Protease production enhancer protein posed a problem of mixed chemistry: its surface offered acidic and basic side chains, exposed backbone and nonpolar patches close together, all to be met by a minibinder of only 64 residues. Each structure and binding outcome described here came from calculation, and none was measured.

Target sequence: MTAFLIVDDHPLFREALQSAIHRDYPDAVIEEAGSIDLAHEKLASGLDVDLALVDLSMPDTQGFDGLLRLRTAFPRLPLAVVSAMEDPRIVREALTYGIAGFIPKSSRREELGKAIGDIMAGLVYVPEGIEAAEPADQTRTDLVTKLKTLTPQQMRVLQMLRQGLLNKQIAYELGVGETTVKAHVSEILRKLGVYSRTQAVIEAGRIDFSEVLGEDAKA

Starting binder: SARRFTREDAYRVFASMTMAEKKKWFGEDYDDDDEDDEVNERKFAANLRKIRRFHLVQLAKASQ

Folding the sequences together gives this model.
């Protein structure tokens, strides 16, 4: 279930945000805080939300101080700014603090919904006419390149996985504990960009490992 | 054009996370169970919201 926190002291705008959120997330839990202090208290008490929409014009803060307090205290919480201030300099400064988007309060309901949807899909949302740095996506590399990042020990473990050996059997062959084997398998899955040993075996089954290892030995 | 954070995107992000990141975001007791695909699938599904949050925070940092 998706959850949002709205940090804004203007009831009519909070209602507009709730309406926009509920159009695309009809079952979303929406929490509210009328000040940065209250938002901090709720989050520190364990409030579990997927995005906080934070107004810069809060009664208990000036400028970016409230945003920065939340950014620093809750580094795993995605933050987006909502603001009546549309000055490009303010937008660009807000972006330097690592926010998921900047949404003008002048936005129509449809635009609010689109902005929130884009943020939740992994796009940094900015007003028209503002440049945002494009994030680098490092998860799309071909399999041969990924296989070359394996250590010799990890390659050996992968070959044993292809043979159908269990972690206890691999641990015996390597003379190590099962916890060490699990760590090797976890790193192999991460480096190959797959989510299971079954997928790793399937993806790697189409490649001649002697060709990959020989290539590395001569580089 | 509407871009969506799909289940496939979540798998890709999850697979890219280090064990240290998984423990930070899913809990210090988190561990991969690589021998039982059903257990791994349940762990993935249980952490879908945190996986998206990790992705959003990482993209926001990359855009600074």

In the starting model, binder helix 3 ran from target Asp48 and Asp50 across Pro78 and Met120, while helix 2 met target Arg76. Other binder residues reached the target's C-terminal region, around Lys182 to Thr198. Each round edited the best design so far, called the template, and was judged against it.

Round 1 introduced K24D, and predicted binding was improved. Binder Lys24, in helix 2, had made a backbone hydrogen bond to target Arg76, whereas Asp24 formed a salt bridge with it. Replacing a like charge with an opposite one beside the arginine probably explained the gain. The edit was carried forward.

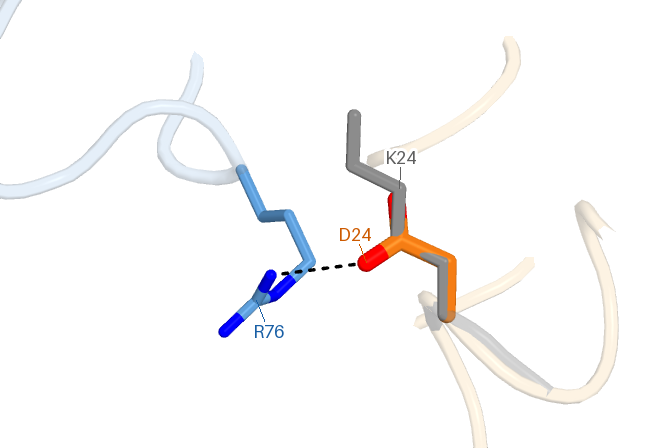
K24D is shown beside target Arg76 with the old binder laid onto the new pose, the old side chain in gray, the new one in orange and the target residue in blue. Only one of the repeated predictions is pictured each time, with dashes for its possible hydrogen bonds; a bond that most other predictions lack is treated as absent in the text.

In round 2, R49P + R53P was strongly disfavored by the calculation. Both helix 3 arginines had formed salt bridges with target Asp48 and Asp50 and hydrogen bonds to nearby target backbone. The variant could not be placed reliably on the target. Proline has no charge and no backbone amide hydrogen, so the pair may have both removed the polar anchoring and distorted the helix.

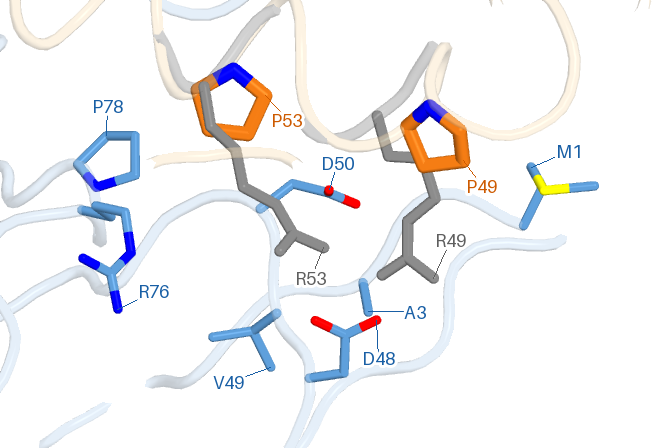
R49P + R53P is shown on the earlier design's pose, near target Met1, Asp48, Val49, Asp50 and Pro78.

The calculation favored L56I in round 3. Leu56, in binder helix 3, had rested against target Pro78 and Met120, and Ile56 kept these neighbors while also reaching Ile119. Elsewhere, binder Asp32 gained a backbone hydrogen bond to target Lys182. The two side chains are isomers, which suggested that branching nearer the backbone suited the shape of this nonpolar patch. L56I joined K24D in the template.

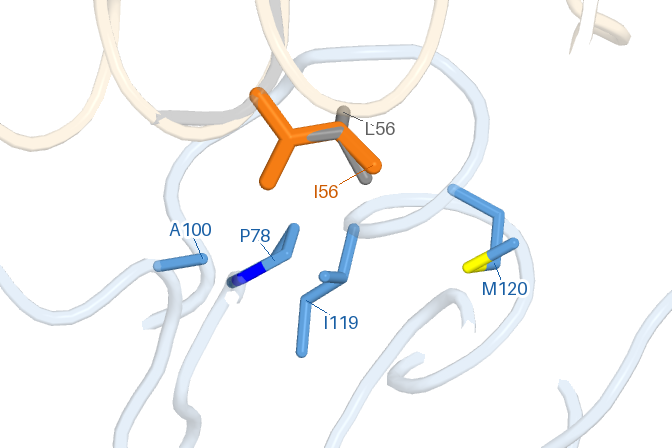
L56I is shown among target Pro78, Ala100, Ile119 and Met120, with the old binder laid onto the new pose.

Round 4 tested A15I and left predicted binding essentially unchanged. Either residue at this helix 1 position lay against target Gly193, Val194 and Tyr195, although binder Glu35 lost its contact with target Leu166 in the variant. The added bulk found no new partner, and the template kept Ala15.

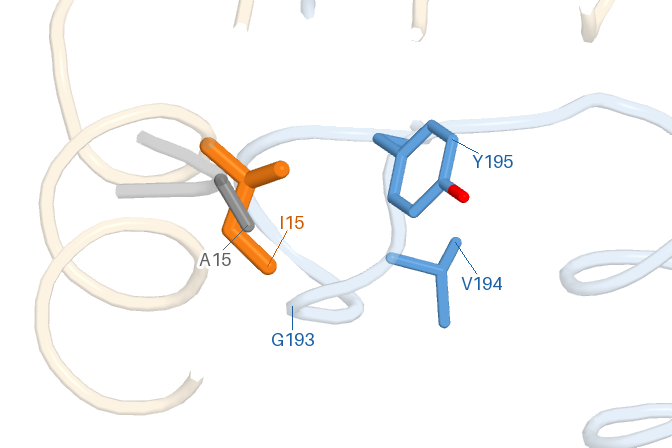
A15I is shown next to target Gly193, Val194 and Tyr195.

With D37Q + R52L, in round 5, predicted binding was reduced. In helix 3, binder Asp37 had hydrogen-bonded to target Thr198, and Gln37 bonded to Ser196 instead. Binder Leu52 lay against target Met120, as Arg52 had. Each edit removed a charge, but the contacts gave no clear cause, and neither edit could be singled out. Both were dropped.

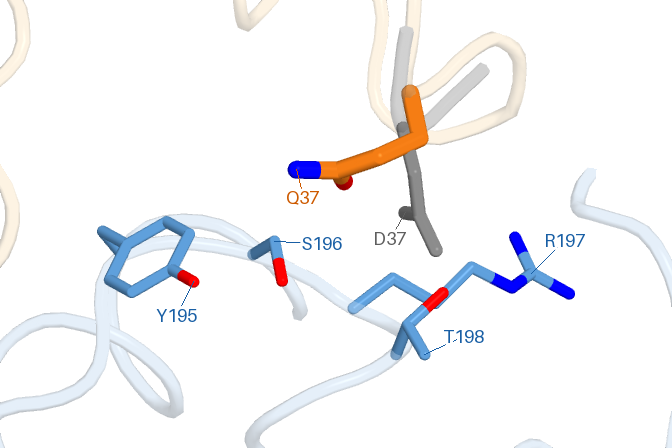
D37Q is shown with target Tyr195, Ser196, Arg197 and Thr198.

Round 6 brought M17A, which greatly reduced predicted binding. Binder Met17, in a loop, had only grazed target Arg190, and Ala17 had no consistent partner. The binder nevertheless shifted, its Tyr11 losing target Tyr195 and its Ala15 losing Val194 and Tyr195. So faint a contact hardly explained the penalty, and the methionine may instead have supported the binder's own fold.

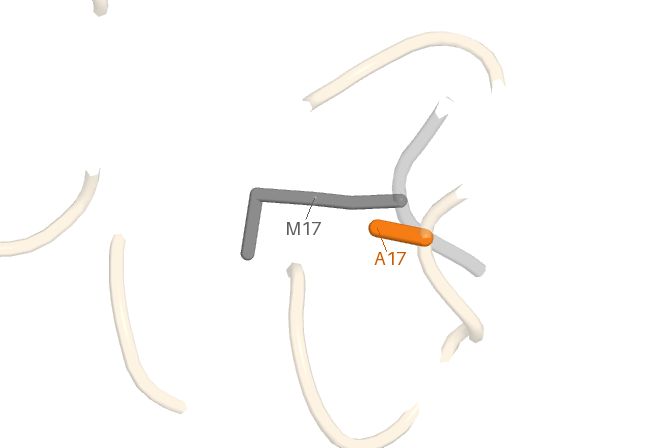
M17A is shown with the old binder laid onto the new pose and no target residue near enough to draw.

I56E, in round 7, was heavily disfavored by the calculation. Binder Ile56 had been nestled against target Pro78, Ile119 and Met120, and with glutamate there no dependable binding arrangement emerged. Burying a carboxylate among those side chains would probably strip it of water without supplying a countercharge. Ile56 stayed.

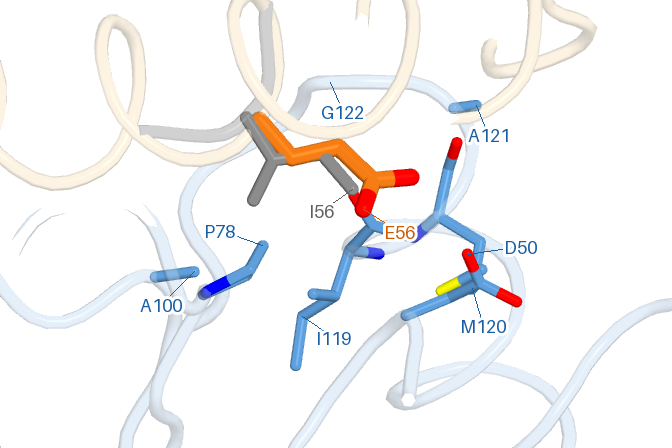
I56E is overlaid on the earlier design's pose, near target Asp50, Pro78, Ile119 and Met120.

Predicted binding was reduced by R4F in round 8. Binder Arg4, in the N-terminal loop, had brushed the target's Asp24 and Ala121, while Phe4 brushed only Ala121. Binder Ala15 also parted from target Tyr195. A weak attraction to the target aspartate may have been lost, though such marginal contacts left the reason uncertain.

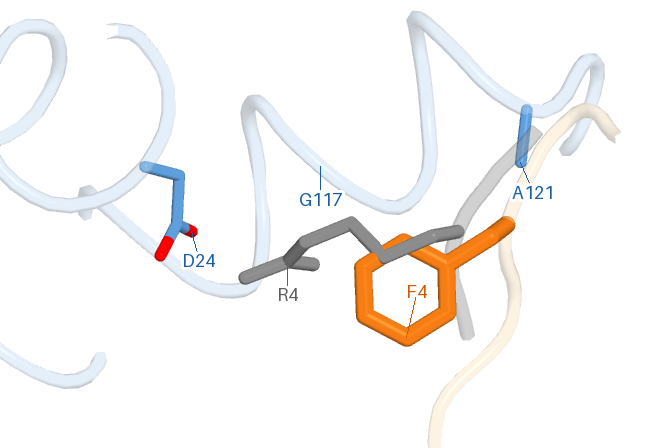
R4F is shown near target Asp24, Gly117 and Ala121.

Round 9 combined N40W + A60Q, and predicted binding was sharply reduced. Within helix 3, binder Asn40 had scarcely reached target Tyr195, whereas Ala60 had sat against target Gly98, Ile99 and Ala100. The model gave no trustworthy placement for the variant. Glutamine may have been too large for the space that alanine filled, but the bulky tryptophan could also have been responsible.

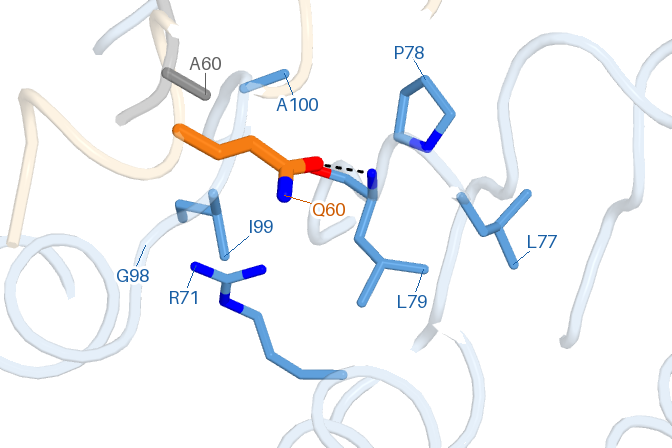
A60Q is shown with target residues including Pro78, Gly98, Ile99 and Ala100.

The calculation disfavored R4N + R53K in round 10. Binder Lys53 kept the arginine's salt bridge to target Asp48, its hydrogen bond to the Val49 backbone and its packing against Asp50 and Pro78, but lost the salt bridge to Asp50. Binder Asn4 no longer reached target Asp24. Contacts from binder Ala15, Asp32 and Ser63 to target Tyr195, Lys182 and Val124, respectively, also lapsed. Arginine's broad guanidinium group plausibly spanned the aspartates better than lysine's amine, although the edit at position 4 may have shared the cost.

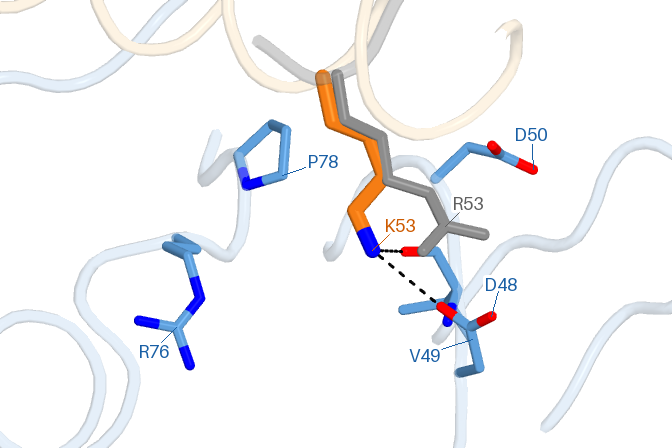
R53K is shown beside target Asp48, Val49, Asp50, Arg76 and Pro78.

In round 11, R49P alone greatly reduced predicted binding. Binder Arg49 had paired with target Asp48 and Asp50, hydrogen-bonded to the backbone of Met1 and Asp48, and leaned on Met1. Pro49 made only a glancing contact with Asp50. Elsewhere, binder Arg3 gained target Leu123, while binder Ala15 lost target Tyr195. This proline was therefore enough for a large penalty even with Arg53 intact.

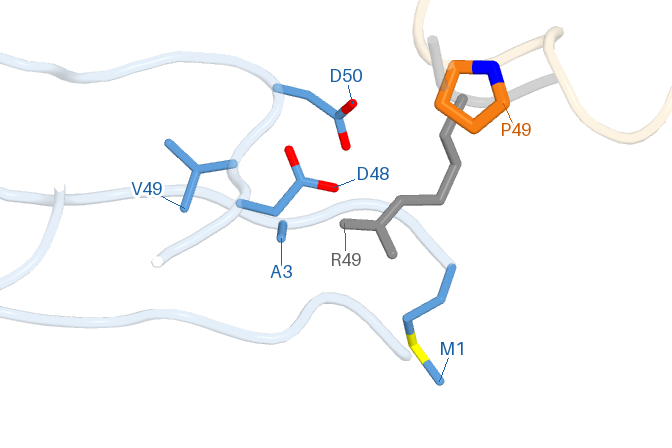
R49P is shown with target Met1, Ala3, Asp48, Val49 and Asp50.

Round 12 tried R49H, which was disfavored by the calculation. Binder His49 also only skimmed target Asp50, and binder Ala15 again lost target Tyr195. Histidine is shorter than arginine and mostly neutral, which probably accounted for the missing salt bridges. The heavier penalty with proline was consistent with an added cost to the helix.

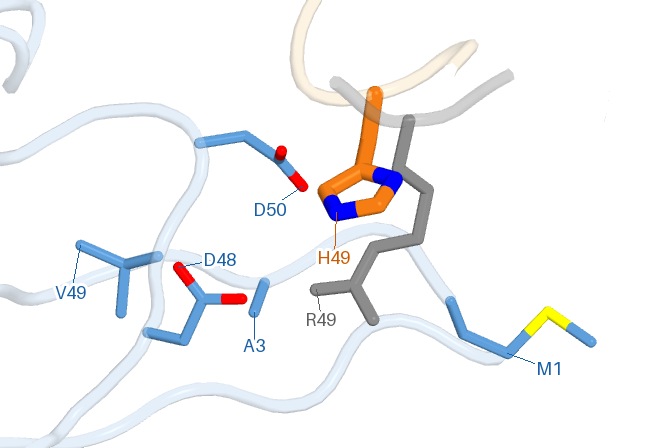
R49H is shown with target Met1, Ala3, Asp48, Val49 and Asp50.

W25F reduced predicted binding in round 13. In binder helix 2, both Trp25 and Phe25 lay against target Arg76, so no lost partner explained the result. The larger, more electron-rich indole ring may have made a better surface for the positively charged arginine. The template kept tryptophan.

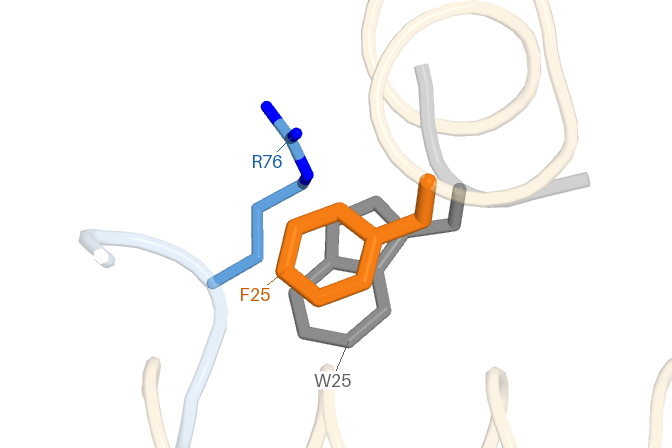
W25F is shown beside target Arg76.

In round 14, the calculation disfavored R3Y + R52I. Binder Arg3, in the N-terminal loop, had lightly touched target Gly117 and Ala121, and Tyr3 settled against Leu123. In helix 3, binder Ile52 retained little of the packing that Arg52 had made with target Met120. Binder Glu35 gained a hydrogen bond to target Asn167 but lost its Leu166 contact and its Arg197 salt bridge. Both variants that shortened position 52 fared worse, hinting that arginine suited it, but each carried another edit.

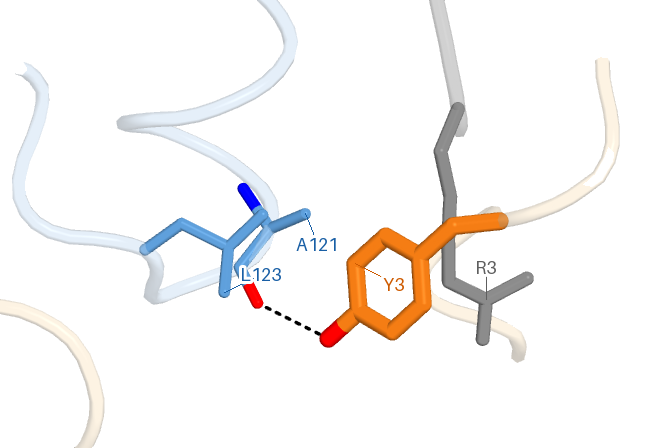
R3Y is shown near target Ala121 and Leu123.

Round 15 introduced T18Y, and predicted binding was greatly reduced. Binder Thr18, in the loop beside Met17, had made only fleeting contact with target Arg190, yet the variant had no well-defined position on the target. The old contact did not account for this. A large ring may have crowded the nearby target surface or disturbed the loop.

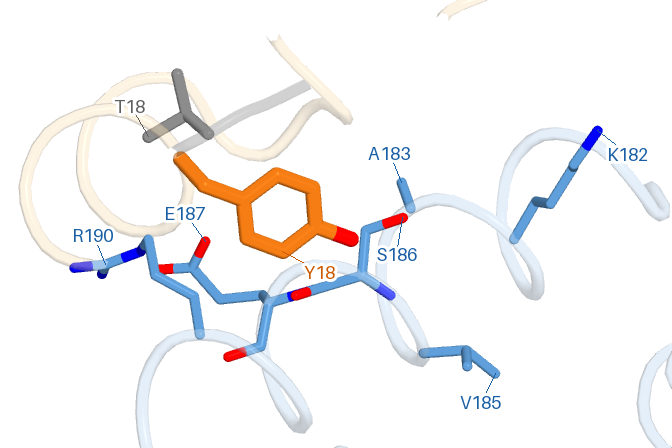
T18Y is overlaid on the earlier design's pose, near target Lys182, Ser186, Glu187 and Arg190.

Y11Q + L59M, in round 16, was favored by the calculation. In helix 1, binder Tyr11 had rested on target Tyr195, whereas Gln11 had no lasting contact, and binder Ala15 lost Tyr195 as well. In helix 3, Met59 lay against target Gly122, as Leu59 had. Flexible methionine may have fitted that loop more comfortably, but the contacts did not explain the gain, and neither edit was tested alone. Both were kept.

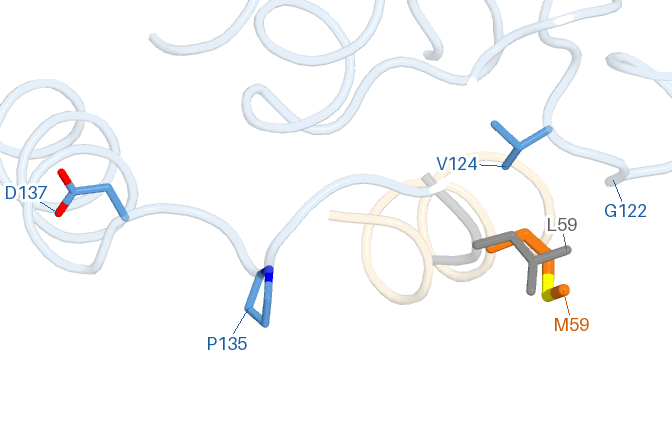
L59M is shown with target Gly122, Val124, Pro135 and Asp137.

The best design overall carried Y11Q + K24D + L56I + L59M. Its predicted binding was greatly improved over the start, and its interface was modelled with confidence.

Final binder: SARRFTREDAQRVFASMTMAEKKDWFGEDYDDDDEDDEVNERKFAANLRKIRRFHIVQMAKASQ

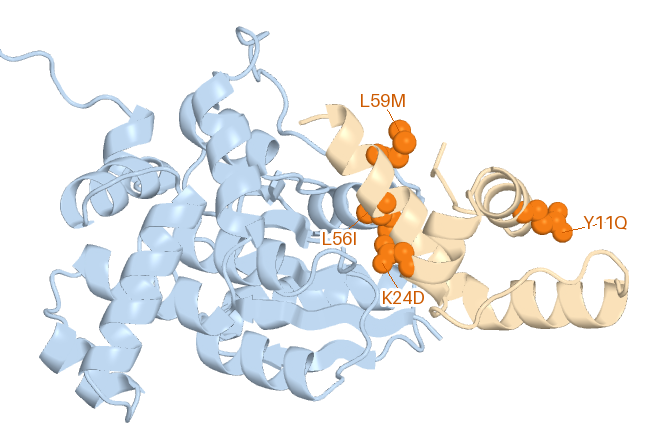
The whole final complex is shown with the target in pale blue, the binder in pale orange and the side chains changed by Y11Q + K24D + L56I + L59M as orange spheres.

Taken together, the predictions favored an interface carried by binder helix 3, with support from helix 2. They favored arginine at binder position 49, and probably at 53, to engage target Asp48, Asp50 and the neighboring backbone. Position 56 called for a nonpolar side chain against target Pro78, Ile119 and Met120, with isoleucine preferred to leucine. Target Arg76 was best met by aspartate at binder position 24 and tryptophan at 25. Binder Ala60 offered a small side chain to target Gly98 through Ala100, while binder Arg52, Val57, Met59, Ser63 and Gln64 completed that face, and Arg3 and Phe5 covered target Leu123 and Ala121. Packing against target Tyr195 appeared dispensable.

The predictions disfavored proline in helix 3, histidine at position 49, a carboxylate at 56, a smaller ring at 25 and phenylalanine at 4, as well as enlarging positions 40 and 60 together. They also favored keeping binder Met17 and Thr18, where edits were costly even though both residues lay at the very edge of the interface.